# Fitting a nanobody to the helices and loop of NusB

The surface our nanobody covers is a patch of neighboring helices, mixing charged and greasy side chains, with an exposed loop alongside. It belongs to NusB, a transcription antitermination protein, here from Candidatus Coatesbacteria.

Target sequence: MTRRRLARESALQMLYQAELAGADGVRESYWSTRFPHPEVVEFADRLVERYFADPERIDGLVRENLENYRLERLGHIERALLRAALAEMLEGETPARVVIDEAVEIGRDYAGEEAVAIVNAVLDRAARKLGLL

Starting nanobody: QVQLVESGGGLVQAGGSLRLSCAASGYTSRITNMGWYRQAPGKERELVAGIEKYEGDTYYADSVKGRFTISRDNAKNTVYLQMNSLKPEDTAVYYCAAIVIFGEEDKYWGQGTQVTVSS

In silico complex, binder last:
């Protein structure tokens, strides 16, 4: 259990908050009430920034890999999980299996087992299409 | 969603020690960090010490480094602040805070516990 886990949870919260309340100032608002290690901030902000650099690409990957399910019908936490995890996979620094396993564990903590099954399936398919598994 | 109960405050002479405790209850699985803030009369509430959920990374304000130690007992959902070498300037109400993910609020507060350091 690492600073990387806290960073992934933070990125997830920032993407979740941005969807619900708008992206302007979400990073500043999120960190202003916290005292994380600088490595946590750097990693989390990088994931959020990567998603917002090309949200249509990442959301497209989610849509392509949702079988008989629309992106807009996912829970907010599930959608944030998929967005953060795909942002991390596209960065290429962390092995895709590690990214998927982390997303599944975080999803189990916050979204429950049915959501985890969807998240795992979508990420596995996307990673295989990208040649990362 | 999270309730915090502090204890351990009191009156102590300069150079003495106190140990504060903060027990968390409710939806504690969503806590990412816990910390101690203090507020002296006429001053703003300031962060004193914090501890991270996973690896136990800690933060200390410069004014307390080397004198105060924050620790946690995850089995009891409790954080502690060991305060050594206390100074009159440490006199304040000490508040426990829990920082959460996906909560109605970003931060939850205890009721506070008074620490008074006499010269």
């Amino acid at each position: 259990m690492t600073r990387r886990r806290l960073a992934r949870e933070s990125a997830l919260q920032m993407l979740y908050q941005a969807e619900l309340a708008g992206a302007d100032g979400v990073r500043e608002s999120y960190w202003s009430t916290r005292f994380p290690h600088p490595e946590v901030v750097e990693f989390a902000d990088r994931l959020v920034e990567r998603y917002f650099a090309d949200p249509e690409r990442i959301d497209g990957l989610v849509r392509e890999n949702l079988e008989n399910y629309r992106l807009e019908r996912l829970g907010h936490i599930e959608r944030a999980l998929l967005r953060a995890a795909l942002a991390e996979m596209l960065e290429g620094e962390t092995p895709a299996r590690v990214v998927i396993d982390e997303a599944v564990e975080i999803g189990r903590d916050y979204a429950g087992e049915e959501a985890v099954a969807i998240v795992n399936a979508v990420l596995d398919r996307a990673a295989r299409k990208l040649g990362l598994l | 969603q999270v309730q915090l109960v502090e204890s351990g405050g009191g009156l102590v002479q300069a150079g003495g020690s106190l140990r504060l405790s903060c027990a968390a209850s409710g939806y504690t699985s969503r806590i990412t960090n816990m910390g101690w803030y203090r507020q002296a009369p006429g001053k703003e509430r300031e962060l004193v010490a914090g501890i991270e959920k996973y690896e136990g990374d800690t933060y200390y304000a410069d004014s307390v480094k080397g004198r105060f130690t924050i620790s946690r007992d995850n089995a009891k959902n409790t954080v502690y602040l060991q305060m050594n070498s206390l100074k009159p300037e440490d006199t304040a109400v000490y508040y426990c805070a829990a920082i959460v993910i996906f909560g109605e609020e970003d931060k939850y507060w205890g009721q506070g516990t008074q620490v008074t350091v006499s010269s």

All structures and changes in binding described here come from prediction, not from bench experiments. Each round makes substitutions in the nanobody and compares the result with the reference, the best design so far. Numbering runs sequentially along each chain, without an antibody scheme.

## CDR1 and its neighbors

Round 1 changes asparagine 33 to leucine and glutamate 55 to tyrosine. The asparagine rests on the target's Phe35, while the glutamate only grazes its Thr2. The pair ranks higher and becomes the reference. Leu33 keeps the Phe35 contact, Tyr55 lies against the target's Thr2 and Arg5, and the nanobody's Arg30 gains a hydrogen bond to the backbone of target Tyr110. Fuller packing may be the reason, though neither substitution can be credited alone.

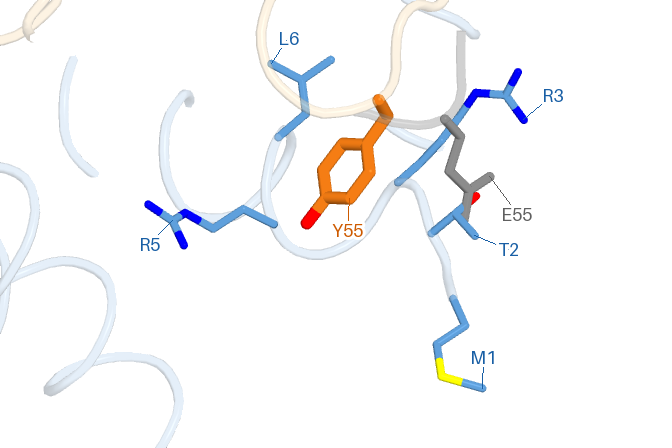
Glutamate 55 to tyrosine, with the old side chain in gray, the new in orange, and target residues including Thr2 and Arg5 in blue. The close-ups each come from a single predicted structure, whose polar contacts are dashed; the discussion ignores those that don't recur across predictions.

Round 2 takes serine 29 to tryptophan and arginine 30 to isoleucine. The serine brushes the target's Tyr110, while the arginine leans on that residue and bonds to its backbone. The calculation strongly disfavors the pair and finds no reliable pose. Isoleucine cannot make that side-chain hydrogen bond, and tryptophan may be too bulky; either could be responsible.

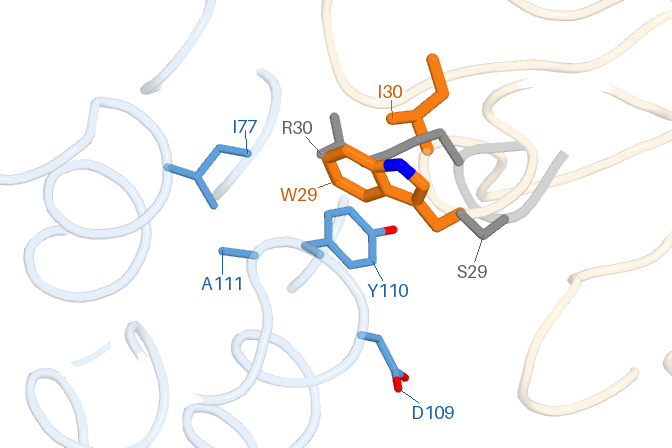
Serine 29 to tryptophan and arginine 30 to isoleucine, near the target's Asp109 and Tyr110.

In round 3, leucine 33 to glutamate replaces the side chain lying on the target's Phe35. This is predicted to be helpful and is carried forward. Glu33 forms a salt bridge with the target's Arg34, which the nanobody's Asp106 gives up, and the nanobody's Thr32 settles against target Glu9 and Tyr110. Position 33 apparently gains more from pairing charges than from covering a ring.

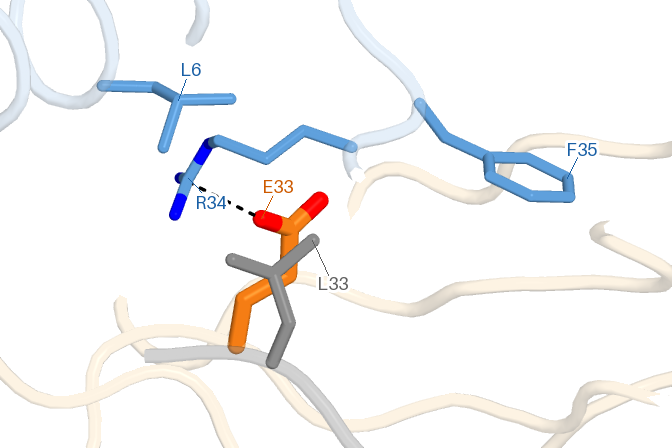
Leucine 33 to glutamate, beside the target's Leu6, Arg34 and Phe35.

## Around the rim of the site

Round 4 combines glutamate 52 to glutamine with lysine 107 to arginine. The glutamate skims the target's Leu6; the lysine packs against and hydrogen-bonds to its Thr33. The ranking is essentially unchanged, so the reference stays. Gln52 now meets Leu6, and Arg107 bonds to Thr33 and the target's Tyr30 backbone but sits near the like-charged Arg34. Gains and costs may cancel.

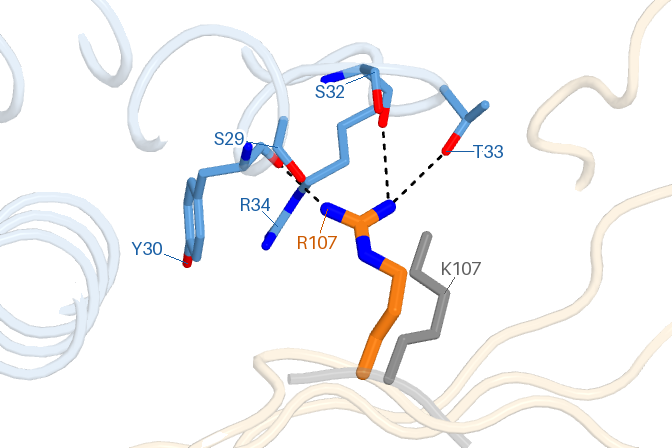
Lysine 107 to arginine, beside the target's Tyr30, Thr33 and Arg34.

Round 5 changes aspartate 57 to serine and glutamate 105 to methionine. The aspartate contacts the target's Thr2 and forms a salt bridge with its Arg3, whereas the glutamate hardly reaches its Gln17. The variant ranks far lower, with no dependable placement. Losing the salt bridge is a plausible cause, but two negative charges disappear together.

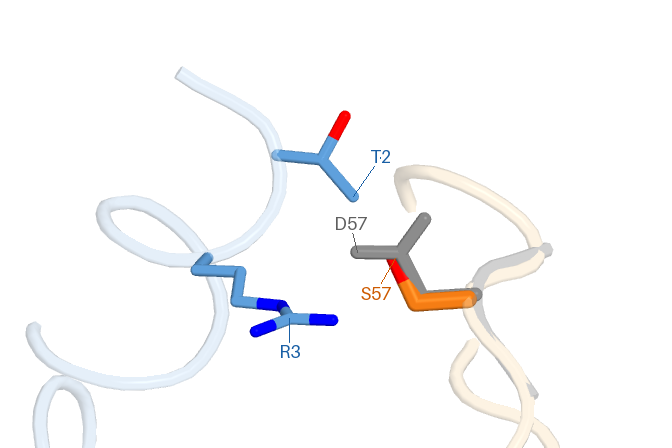
Aspartate 57 to serine, with the variant overlaid on the earlier pose near the target's Thr2 and Arg3.

Round 6 tests serine 29 to phenylalanine, at a position in glancing contact with the target's Asp109 and Tyr110. It is predicted to be harmful. The ring makes no closer contact, and the nanobody shifts, losing its Arg30 hydrogen bond and Thr32's contacts with target Glu9 and Tyr110. Together with round 2, this suggests that a large aromatic here disturbs the seating of CDR1.

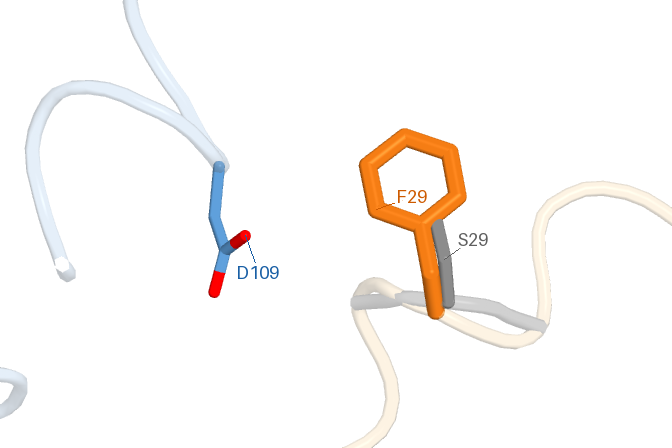
Serine 29 to phenylalanine near the target's Asp109, with the old nanobody overlaid on the new pose.

Round 7 pairs arginine 30 to lysine with lysine 107 to serine. The old side chains hydrogen-bond to the target's Tyr110 backbone and Thr33, respectively. The calculation heavily disfavors this design and cannot place it with confidence. Lysine keeps arginine's charge without its flat hydrogen-bonding group, and serine is probably too short to reach the target's loop, so both contacts may suffer.

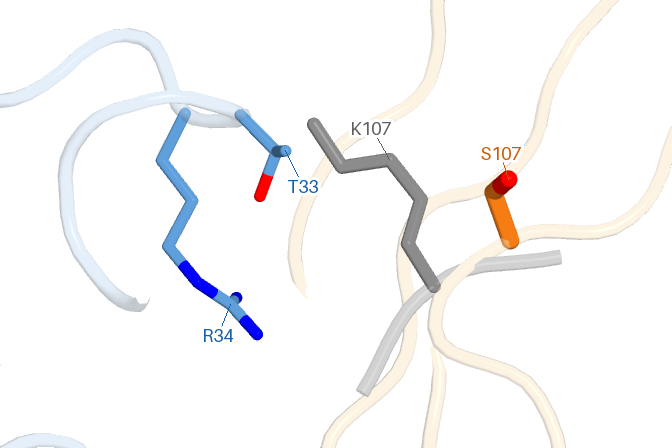
Lysine 107 to serine, next to the target's Thr33 and Arg34.

## CDR2 and the amino-terminal helix

Round 8 brings glutamate 52 to alanine and lysine 53 to arginine, whose original side chains just graze the target's Leu6 and Tyr110, respectively. The pair ranks higher and is the new reference. Ala52 has no persistent target contact, and Arg53 still only brushes Tyr110. The nanobody's Asp106 picks up the target's Tyr30, but other contacts are lost, leaving no clear explanation.

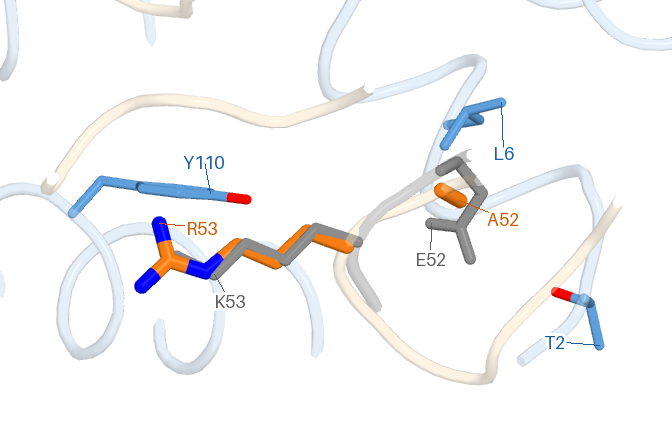
Glutamate 52 to alanine and lysine 53 to arginine, with the target's Thr2, Leu6 and Tyr110.

Round 9 changes tyrosine 54 to aspartate and tyrosine 55 to threonine. The first ring lies against the target's Arg5, Asp109 and Tyr110; the second makes light contacts, including Thr2 and Arg5. The design ranks much lower. The pose shifts, Asp54 ends up against the target's Met1 and near its Glu9, and Thr55 makes only faint contacts. Lost aromatic packing and repulsion between the acids probably both contribute.

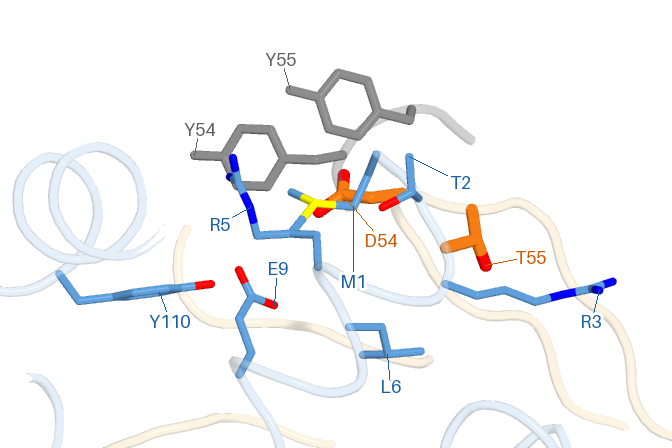
Tyrosine 54 to aspartate and tyrosine 55 to threonine, near the target's Met1, Arg5, Glu9 and Tyr110.

## CDR3 and the hydrophobic patch

In round 10, isoleucine 99 to valine shortens a side chain resting on the target's Arg34. The substitution is predicted to be harmless but brings no gain, and isoleucine stays. Valine keeps the same contact, so the extra carbon seems dispensable.

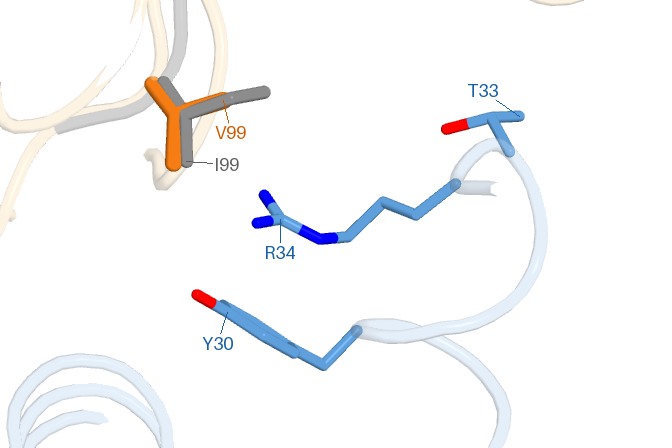
Isoleucine 99 to valine, near the target's Tyr30, Thr33 and Arg34.

Round 11 takes phenylalanine 102 to leucine and aspartate 106 to leucine. The phenylalanine nestles among the target's Leu12, Tyr16, Ile77, Leu81 and Tyr110, its backbone bonded to Gln13; the aspartate touches the target's Gln13 and Tyr30. The pair is strongly disfavored, and no convincing pose emerges. Leucine may underfill the hydrophobic site at 102, suit the polar surroundings of 106 poorly, or both.

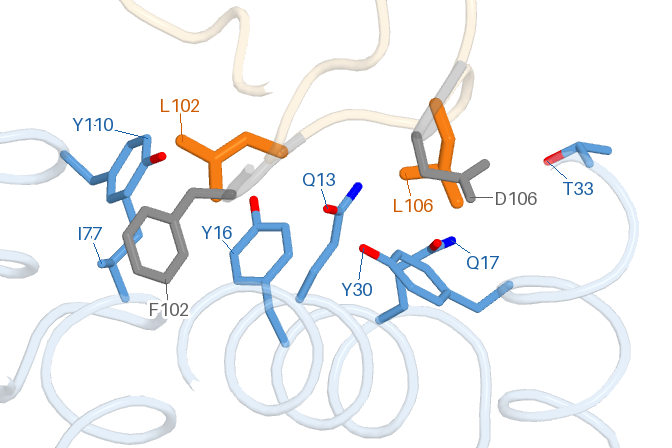
Phenylalanine 102 to leucine and aspartate 106 to leucine, among the target's Gln13, Tyr16, Tyr30, Ile77 and Tyr110.

Round 12 combines isoleucine 101 to tryptophan with phenylalanine 102 to tyrosine. The isoleucine sits against the target's Glu9, Leu12 and Tyr110, next to the phenylalanine's site. This ranks far lower, again without a trustworthy pose. Tryptophan may crowd the helix, and tyrosine may push a hydroxyl among nonpolar groups, but the effects cannot be separated.

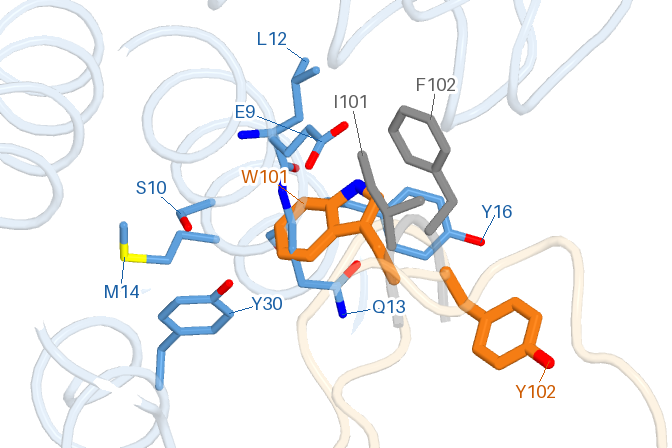
Isoleucine 101 to tryptophan and phenylalanine 102 to tyrosine, overlaid on the earlier pose beside the target's Glu9, Leu12, Gln13 and Tyr16.

## The target's loop and amino terminus

Round 13 makes one substitution, tyrosine 59 to valine, where the ring has only slight contact with the target's Phe35. It is predicted to be very harmful. Valine does pack against Phe35, but the nanobody moves, its Thr32 leaving target Glu9 and Tyr110 and its Tyr54 leaving Arg5. The tyrosine may help set the docking angle, something its modest contact would not suggest.

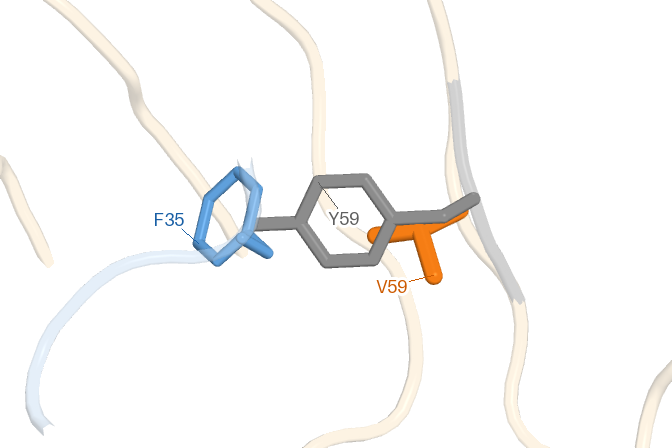
Tyrosine 59 to valine beside the target's Phe35, with the old nanobody overlaid on the new pose.

Round 14 tries lysine 107 to arginine on its own, with the lysine now lying against the target's Thr33 and Arg34. The calculation favors it, and it joins the reference. Arg107 hydrogen-bonds to the target's backbone at Ser29, Tyr30 and Ser32, which seems to outweigh the positive charge of nearby Arg34. In round 4 it bonded differently and gave no net gain, perhaps because positions 52 and 53 differed.

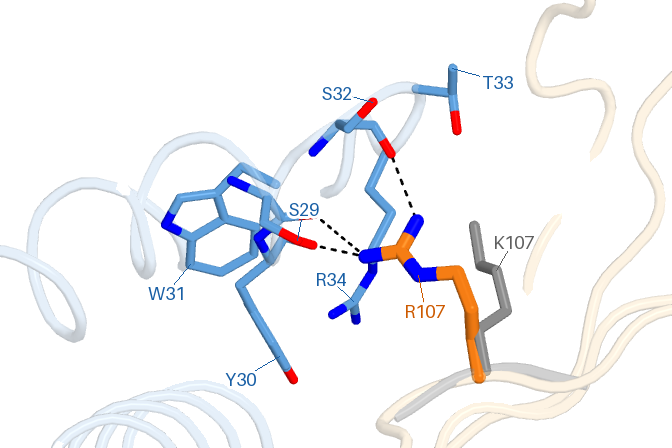
Lysine 107 to arginine, beside the target's Ser29, Tyr30, Ser32 and Arg34.

Round 15, tyrosine 55 to glutamate, restores the starting residue in place of a ring resting on the target's Arg5. The variant ranks lower. Glu55 gains a salt bridge and a backbone hydrogen bond with the target's Arg3, but the pose shifts and the nanobody's Arg30 and Thr32 lose their hold on target Tyr110. The new bonds probably come at the cost of a better overall fit.

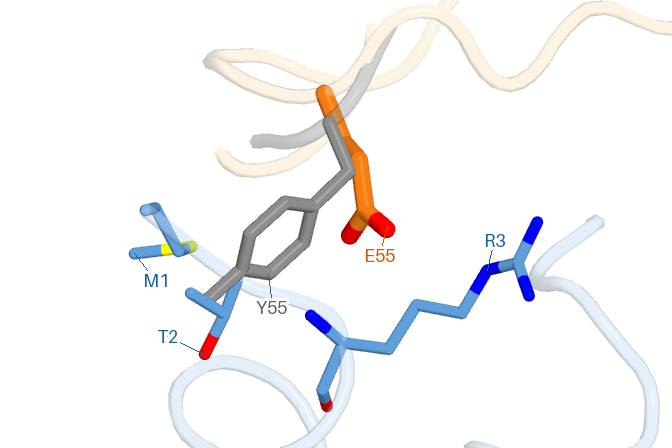
Tyrosine 55 to glutamate near the target's Met1, Thr2 and Arg3, with the old nanobody overlaid on the new pose.

## What this surface asks of a binder

The best design comes from round 14 and carries Glu33, Ala52, Arg53, Tyr55 and Arg107. It ranks far higher than the starting nanobody, with a confidently predicted interface.

Final nanobody: QVQLVESGGGLVQAGGSLRLSCAASGYTSRITEMGWYRQAPGKERELVAGIARYYGDTYYADSVKGRFTISRDNAKNTVYLQMNSLKPEDTAVYYCAAIVIFGEEDRYWGQGTQVTVSS

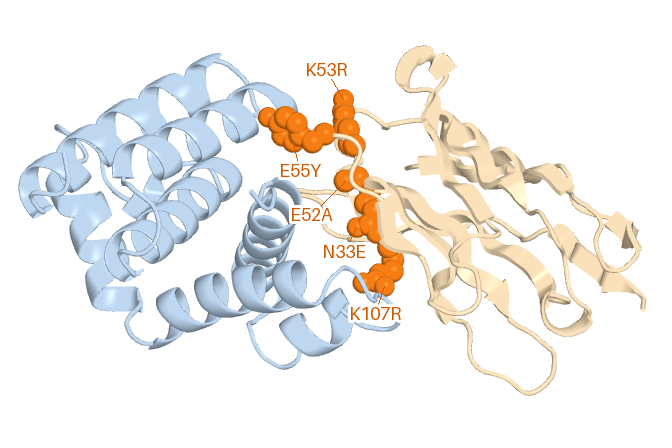
The final complex, with the target in pale blue, the nanobody in pale orange, and side chains that differ from the start as orange spheres.

The predictions favor a hydrophobic core, with the nanobody's Ile101 and Phe102 against the target's Leu12, Tyr110 and their neighbors. Around it, the nanobody's Arg30, Thr32, Arg53 and Tyr54 gather on target Tyr110, and Tyr54 and Tyr55 cover target Arg5. Toward the target's loop, the calculation prefers an acid at nanobody position 33 to pair with Arg34, arginine at 107 to bond to the backbone, and tyrosine at 59. Position 52 can be small, and 99 accepts valine.

The predictions argue against a bulky aromatic at 29, valine at 59 and glutamate at 55. Replacing Arg30, Tyr54, Asp57, Ile101 or Phe102 also looks risky, although each was changed only alongside another residue. Above all, they disfavor local gains that shift the pose and pull CDR1 away from the target's Glu9 and Tyr110.